Client: A phenylalanine on a strand of my target, an ImmA/IrrE family metallo-endopeptidase from a Syntrophomonadaceae bacterium, lies against the first helix of a 64-residue minibinder.

Target: MKPRYSFVCMRARNLHKNIMHPPAPVYDIARTVARVVYTNEPVIRDAACFYLYEHKDPCIFINMYANENRIHYSIAHEVAHIVLDHFEILKKYAQKLGIPINDKLFFWCDVPKIKPLLNALEREAEIFAAELLMPIKWLDKPRNKNDFENLRDSLGVSNQALIYRLDETGIIPRTVIKRILNGQQVGVRTPW

Starting binder: MSEEDEELLRHLANLARQIFEAYGGDEDVLVDFFDRFARKYGKNPELRRRIREAGQEVIEESRR

Computed backbone of the complex, before any changes:
Amino acid sequence: MKPRYSFVCMRARNLHKNIMHPPAPVYDIARTVARVVYTNEPVIRDAACFYLYEHKDPCIFINMYANENRIHYSIAHEVAHIVLDHFEILKKYAQKLGIPINDKLFFWCDVPKIKPLLNALEREAEIFAAELLMPIKWLDKPRNKNDFENLRDSLGVSNQALIYRLDETGIIPRTVIKRILNGQQVGVRTPW
Amino acid sequence: MSEEDEELLRHLANLARQIFEAYGGDEDVLVDFFDRFARKYGKNPELRRRIREAGQEVIEESRR
């Protein structure tokens, strides 16, 4: 199965159509598609989705102590599995191949026999999260480190997430971003 | 068993109680959860057994 790029982008855009300004309200979005449970257990590093097949009942667990910029991307990723119907796609594909999925409760884990499908669904979740958190309409080309950091903070994402997004959209190449971020002299940190 | 393994068991048990509460106390859900976690985190047969035993204790706790 290939990633459904147009479908993924359409689903993210639908959730985004009434959001005028960054950041995307991922906690509120999560609550519209699943029950949300907060946890401090480190087995859930950032977020995880559990899905009860019997009732088609998703629940997103969110770690209360996760890094705020990392957690937004993690929540968007889990929302993707729900709104892109990944749990039901997984069940249907496994049934077609005669691979039993006997779990009442599913959480996203490695199932070796269907790894190519899992990779495609994970790629869909990555595309969805990027579209939801960093839609092109919110991406102004950063001219310097301050522009980049202000954009990053407004979006509520990590450096790495924003670098990757600006590069993949063609707004500014990764190599140029890294020069902007490293344009400060060695051993000197900007006091601000 | 190491101190790290004992800490893992405690964290898994605590998380399982939260899942149990979230999904209305379905014991089969907890059995499935601990079986999958034993496969993922159980680096040796003893730890896998201990993870499953922790799950049974959470179930028994819920019955009291």

Consultant: That is target Phe61. Every structure and binding outcome here is a prediction, with no measurement behind it.

Client: The first variant changes binder Leu15 to Arg, Asp26 to Glu and Phe37 to Gln. On the target, Leu15 touches Glu41, Val43, Ile44 and Phe61, Asp26 pairs with Lys104, and Phe37 meets Val43 and Phe107. Would it lose grip?

Consultant: Yes, its predicted grip loosens greatly, leaving no reliable pose. Making two hydrophobic contacts polar is the likely cost.

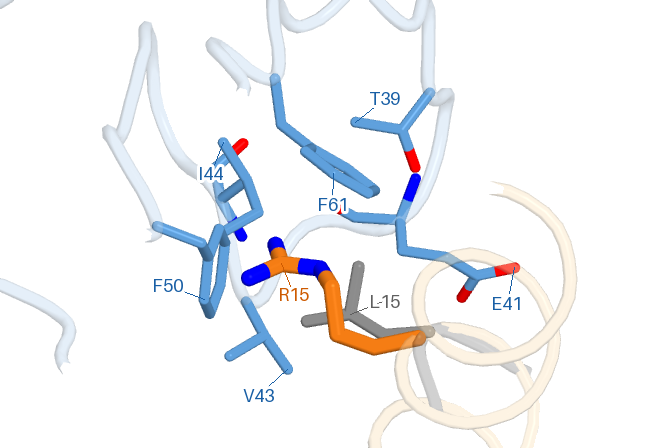
Leu15 to Arg, overlaid on the earlier pose near target Val43, Ile44 and Phe61, with the old side chain gray, the new orange and target residues blue. The close-ups each come from a single predicted structure, whose polar contacts are dashed; only those that persist from model to model count as bonds in the text.

Client: Binder Val29 grazes target Leu52, Lys104 and Leu105. Would Val29 to Ala bind any differently?

Consultant: Essentially no differently, as modelled. Ala29 rests on target Leu105, so valine's extra bulk seems to add little.

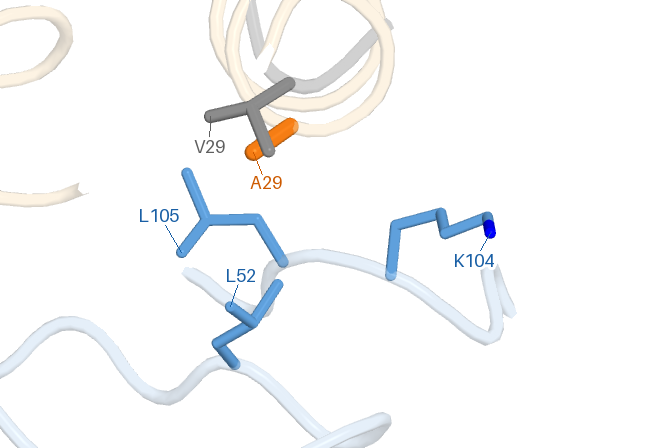
Val29 to Ala beside target Leu52, Lys104 and Leu105.

Client: Binder Asp32 brushes target Lys104 and Leu105, and Phe37 meets target Val43 and Phe107. How do Asp32 to Glu and Phe37 to Leu affect the bound state?

Consultant: The computed bound state is destabilised. Glu32 reaches target Leu52, but Leu37 finds no steady partner and binder Tyr23 loses two hydrogen bonds to the target backbone. Those losses may outweigh the gain.

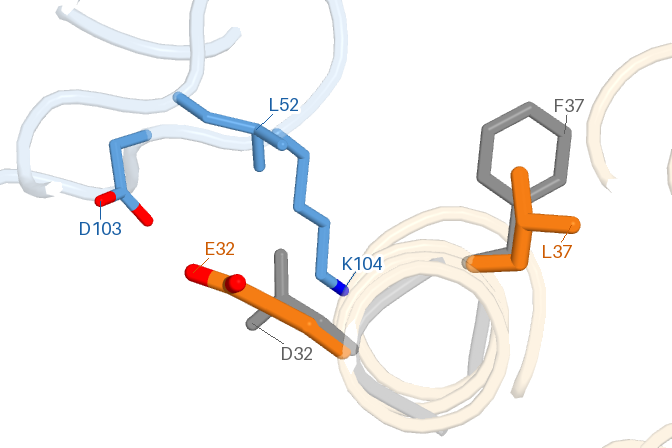
Asp32 to Glu and Phe37 to Leu in the new pose, with target Leu52, Asp103 and Lys104.

Client: Binder Gln18 hydrogen-bonds to target Thr39, and Ile19 lies against target Phe50 and Phe61. True or false: Gln18 to Asn with Ile19 to Lys favors binding.

Consultant: False; predicted binding is far weaker, with no convincing pose. The shorter amide may fall short, or lysine's charge may suit the aromatic patch poorly.

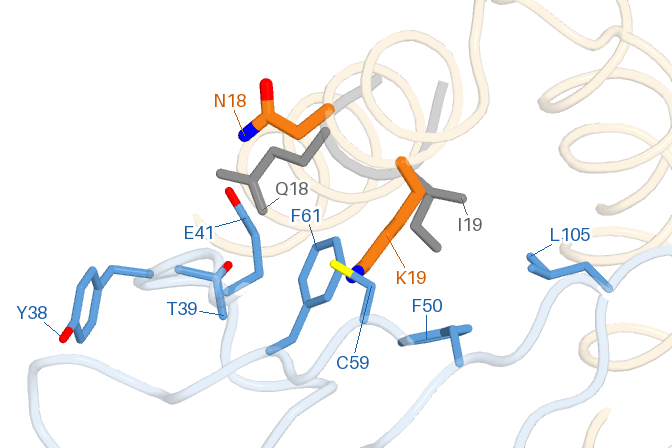
Gln18 to Asn and Ile19 to Lys, overlaid on the earlier pose near target Thr39, Phe50 and Phe61.

Client: Binder Arg36 leans on target Phe107. Would Arg36 to Ile help or hurt?

Consultant: Neither, really, in the prediction. The pose shifts and Ile36 meets target Phe50 and Leu105, while binder Ile19 leaves that phenylalanine. Gains and losses perhaps cancel.

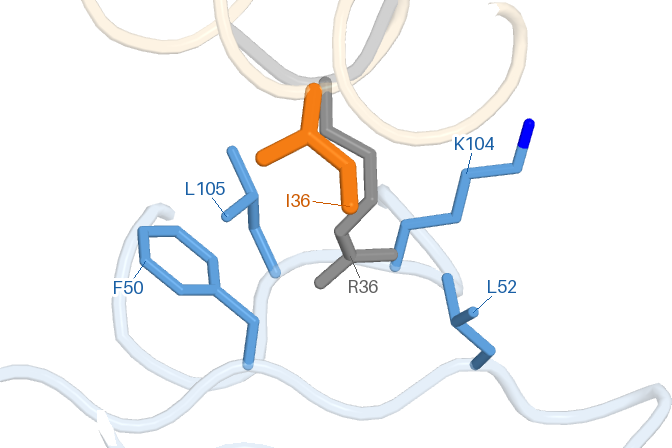
Arg36 to Ile in the new pose, near target Phe50 and Leu105.

Client: Binder His11 contacts target Glu41 and Pro42, Asp32 skims target Lys104 and Leu105, and Ser62 has no steady partner. Would His11 to Gln, Asp32 to Glu and Ser62 to Ala loosen the grip?

Consultant: No, the modelled grip stays about the same. In a shifted pose, Gln11 hydrogen-bonds to the target backbone at Val43, and Glu32 at Tyr53 and Glu54. Binder Tyr23 loses two such bonds, possibly offsetting them.

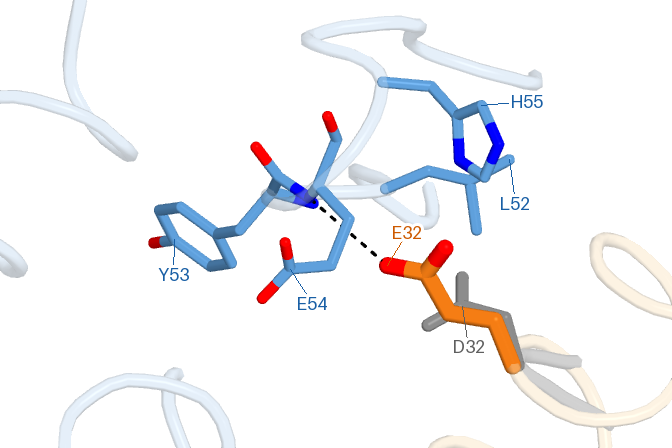
Asp32 to Glu in the new pose, beside target Leu52, Tyr53, Glu54 and His55.

Client: Binder Gln18 contacts target Thr39 and Phe61. Would Gln18 to Arg alone bind differently?

Consultant: Yes, far more weakly by prediction, and no trustworthy pose emerges. A long, charged side chain probably cannot replace glutamine's fit at target Thr39.

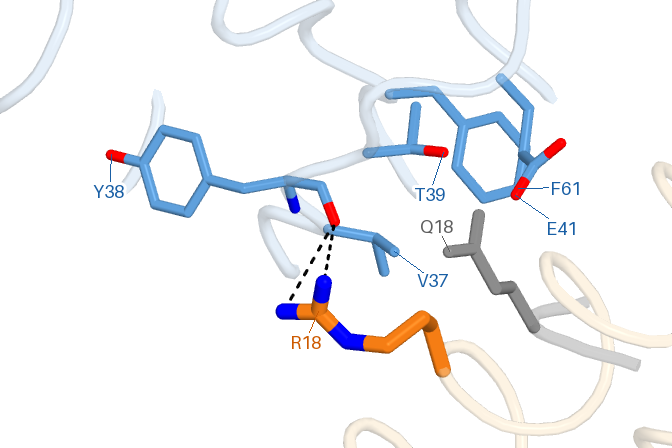
Gln18 to Arg near target Thr39, Glu41 and Phe61.

Client: What do His11 to Gln, Asp28 to Ser and Asp32 to Glu do to the bound state? Binder Asp28 forms a salt bridge with target Lys104, and the other two have their starting contacts.

Consultant: It is predicted to be stabilised, and this becomes the best design so far. The pose shifts, Gln11 and Glu32 again bond to the target backbone, and Ser28 hydrogen-bonds to target His55. The earlier variant with Gln11 and Glu32 points to Ser28 as the difference, though it also alters binder Ser62.

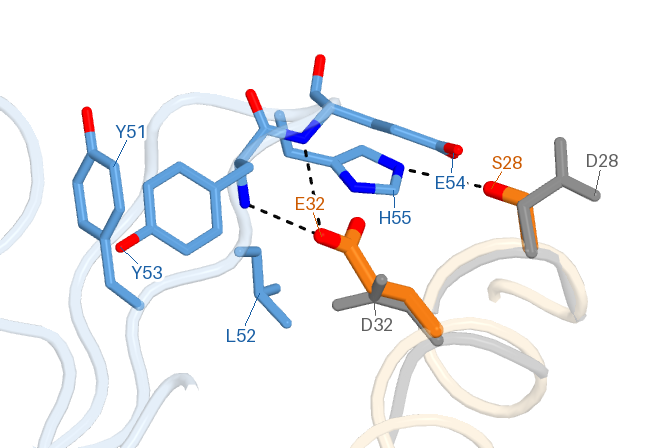
Asp28 to Ser and Asp32 to Glu in the new pose, along target Tyr51 through His55.

Client: With those three carried forward, binder Leu8 touches target Val43. True or false: Leu8 to Met favors binding.

Consultant: False; it is expected to disfavor binding. Met8 makes no lasting contact, suggesting that branched leucine fits that valine better than flexible methionine does.

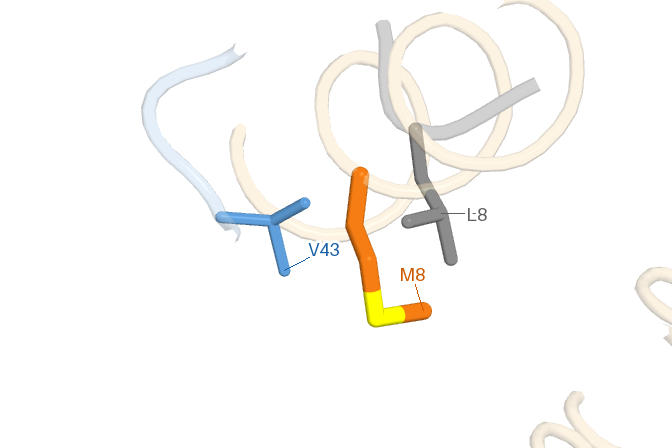
Leu8 to Met beside target Val43.

Client: Binder Ile19 touches target Phe61, and Phe33 touches target Phe50 and Phe61. Would Ile19 to Phe with Phe33 to Asn help or hurt?

Consultant: Hurt, as computed. Phe19 reaches target Phe50, Cys59 and Phe61, but Asn33 only grazes target Leu52. The added ring apparently cannot make up for the lost one.

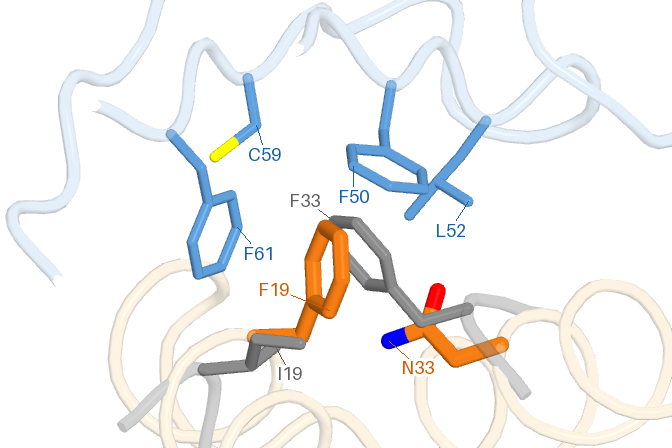
Ile19 to Phe and Phe33 to Asn among target Phe50, Leu52, Cys59 and Phe61.

Client: Binder Val29 now sits against target Leu52 and His55, and Phe37 against target Phe50. Would Val29 to Ala with Phe37 to Leu lose grip?

Consultant: Yes, the predicted grip loosens. Leu37 keeps its partner, while Ala29 hardly reaches either of its own. Both side chains shrink, which plausibly thins the packing.

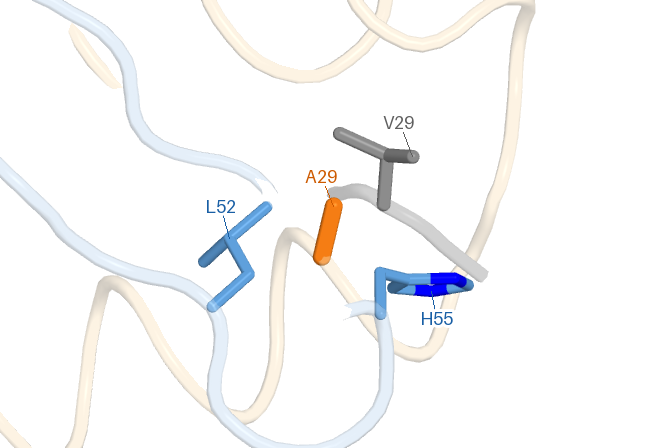
Val29 to Ala beside target Leu52 and His55.

Client: Binder Gln11 lies along target Glu41, Pro42 and Val43, and Phe33 on target Phe50 and Phe61. Would Gln11 to Lys with Phe33 to Met bind differently?

Consultant: No, modelled binding is much the same. Lys11 keeps only target Pro42, and Met33 has no steady contact. The shifted pose may compensate, since binder Tyr23 regains its backbone bond with target Phe50.

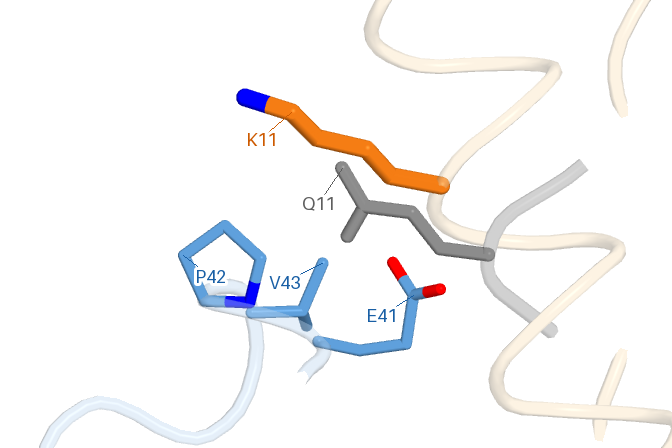
Gln11 to Lys beside target Glu41, Pro42 and Val43.

Client: Binder Leu12 touches target Val43, and the Ala22 backbone hydrogen-bonds to target Arg35. How would you characterise Leu12 to Ile with Ala22 to Gly?

Consultant: The predicted bound state is destabilised. Gly22 keeps the bond, but Ile12 loses the valine. That gap, or glycine's tendency to weaken helices, could be responsible.

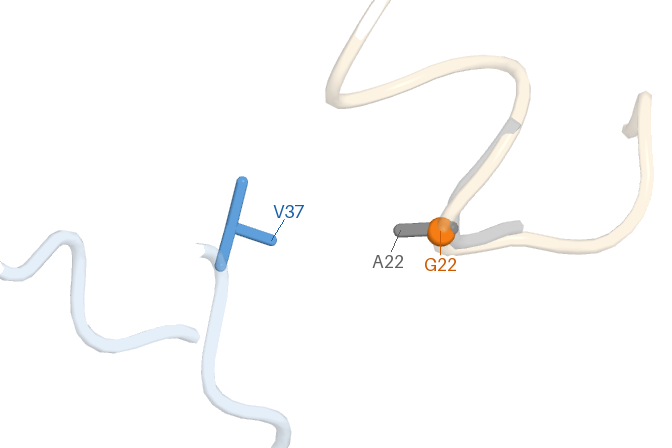
Ala22 to Gly near target Val37.

Client: Binder Arg36 now touches target Phe50 and forms a salt bridge with target Asp103. True or false: Arg36 to Ile favors binding here.

Consultant: True, by prediction, and it joins the best design so far. Ile36 nestles against target Phe50 and Phe106, which likely suit a hydrophobic side chain. The same change is neutral in the starting design, so its value seems to depend on the pose.

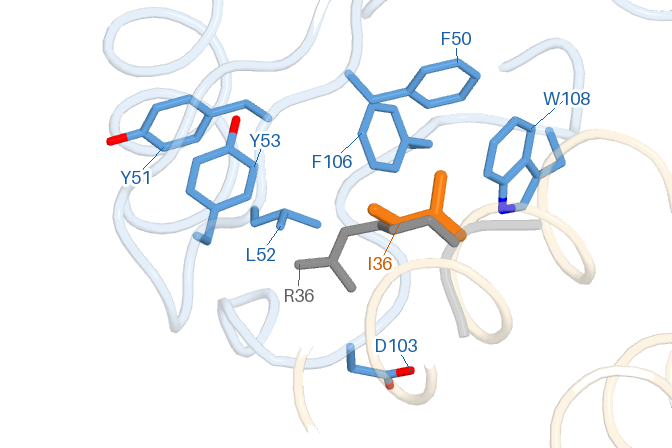
Arg36 to Ile among target Phe50, Asp103, Phe106 and Trp108.

Client: Binder Arg39 bonds to the target's Asn102 backbone and pairs with its Asp103, while binder Tyr41 touches target Val43. Would Arg39 to Gln with Tyr41 to Ile help or hurt?

Consultant: Hurt, in the model. Gln39 finds target Leu105 and Trp108, but the salt bridge goes and Ile41 holds nothing steadily. Either loss could matter.

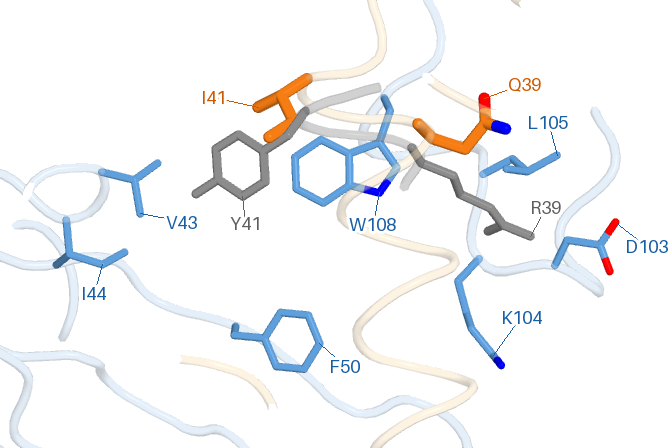
Arg39 to Gln and Tyr41 to Ile with target Val43, Asp103, Leu105 and Trp108.

Client: Binder Leu15 contacts target Thr39, Glu41, Val43, Ile44 and Phe61, and Phe33 covers target Phe50, Leu52, Cys59 and Phe61. Would Leu15 to Glu with Phe33 to Leu lose grip?

Consultant: Yes, the computed grip loosens drastically, without a dependable pose. Burying a carboxylate beside target Glu41 is a likely cause, though the lost ring may contribute.

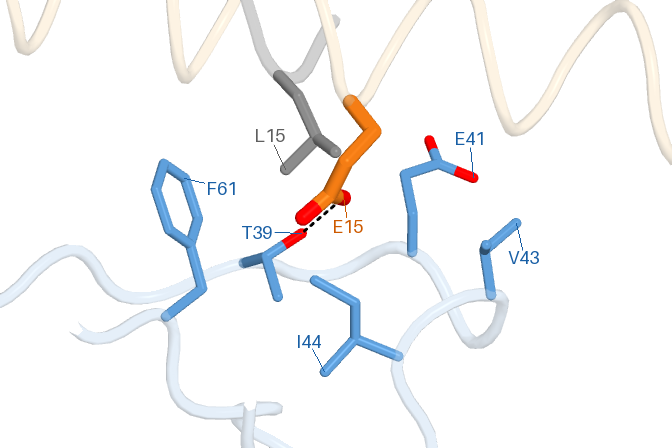
Leu15 to Glu among target Glu41, Val43, Ile44 and Phe61.

Client: Binder Ile19 touches target Phe61, and Val29 touches target Leu52 and His55. Would Ile19 to His with Val29 to Ala bind differently?

Consultant: Yes, more strongly as predicted, and both are kept. His19 meets target Val37 and Cys59, Ala29 only brushes its neighbours, and binder Tyr23 now bonds to the target's Val36 backbone. Histidine's flat, polar ring may suit this edge of the sheet, but its effect is not isolated.

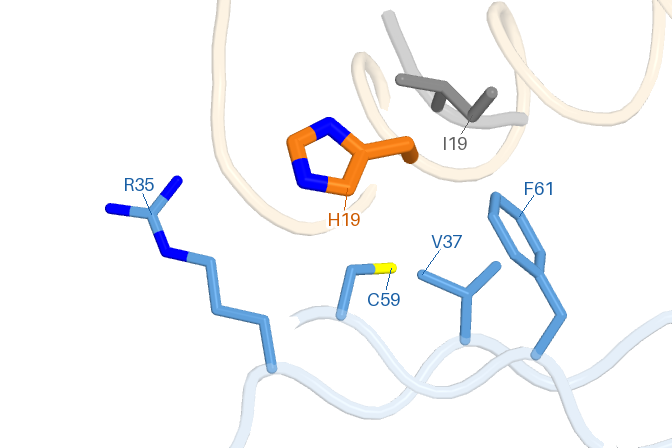
Ile19 to His near target Arg35, Val37, Cys59 and Phe61.

Client: Which design is best overall?

Consultant: That one, predicted to bind far better than the start. It carries His11 to Gln, Ile19 to His, Asp28 to Ser, Val29 to Ala, Asp32 to Glu and Arg36 to Ile.

Final binder: MSEEDEELLRQLANLARQHFEAYGGDESALVEFFDIFARKYGKNPELRRRIREAGQEVIEESRR

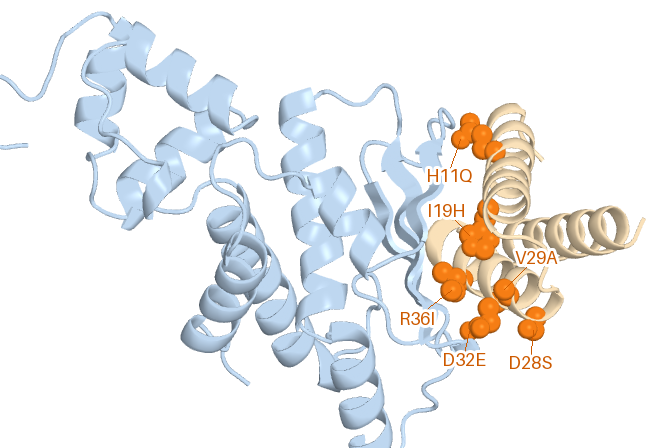
The final complex, with the target pale blue, the binder pale orange and side chains that differ from the start as orange spheres.

Client: So what does this target want from a binder?

Consultant: The predictions favor a hydrophobic centre. Binder leucines 8, 12 and 15 gather around target Val43, binder Phe33 spans target Phe50 and Phe61, and binder Ile36 and Phe37 add cover on target Phe50.

Around it they favor well-placed polar groups: binder Gln11 and Glu32 on the target backbone, Gln18 on target Thr39, Ser28 on target His55 and Arg39 on target Asp103. Binder position 19 accepts histidine, at least alongside Ala29.

They argue against arginine at binder position 18 and methionine at 8. Less certainly, because those changes come in groups, they also disfavor charges at 15 or 19 and smaller side chains at 37.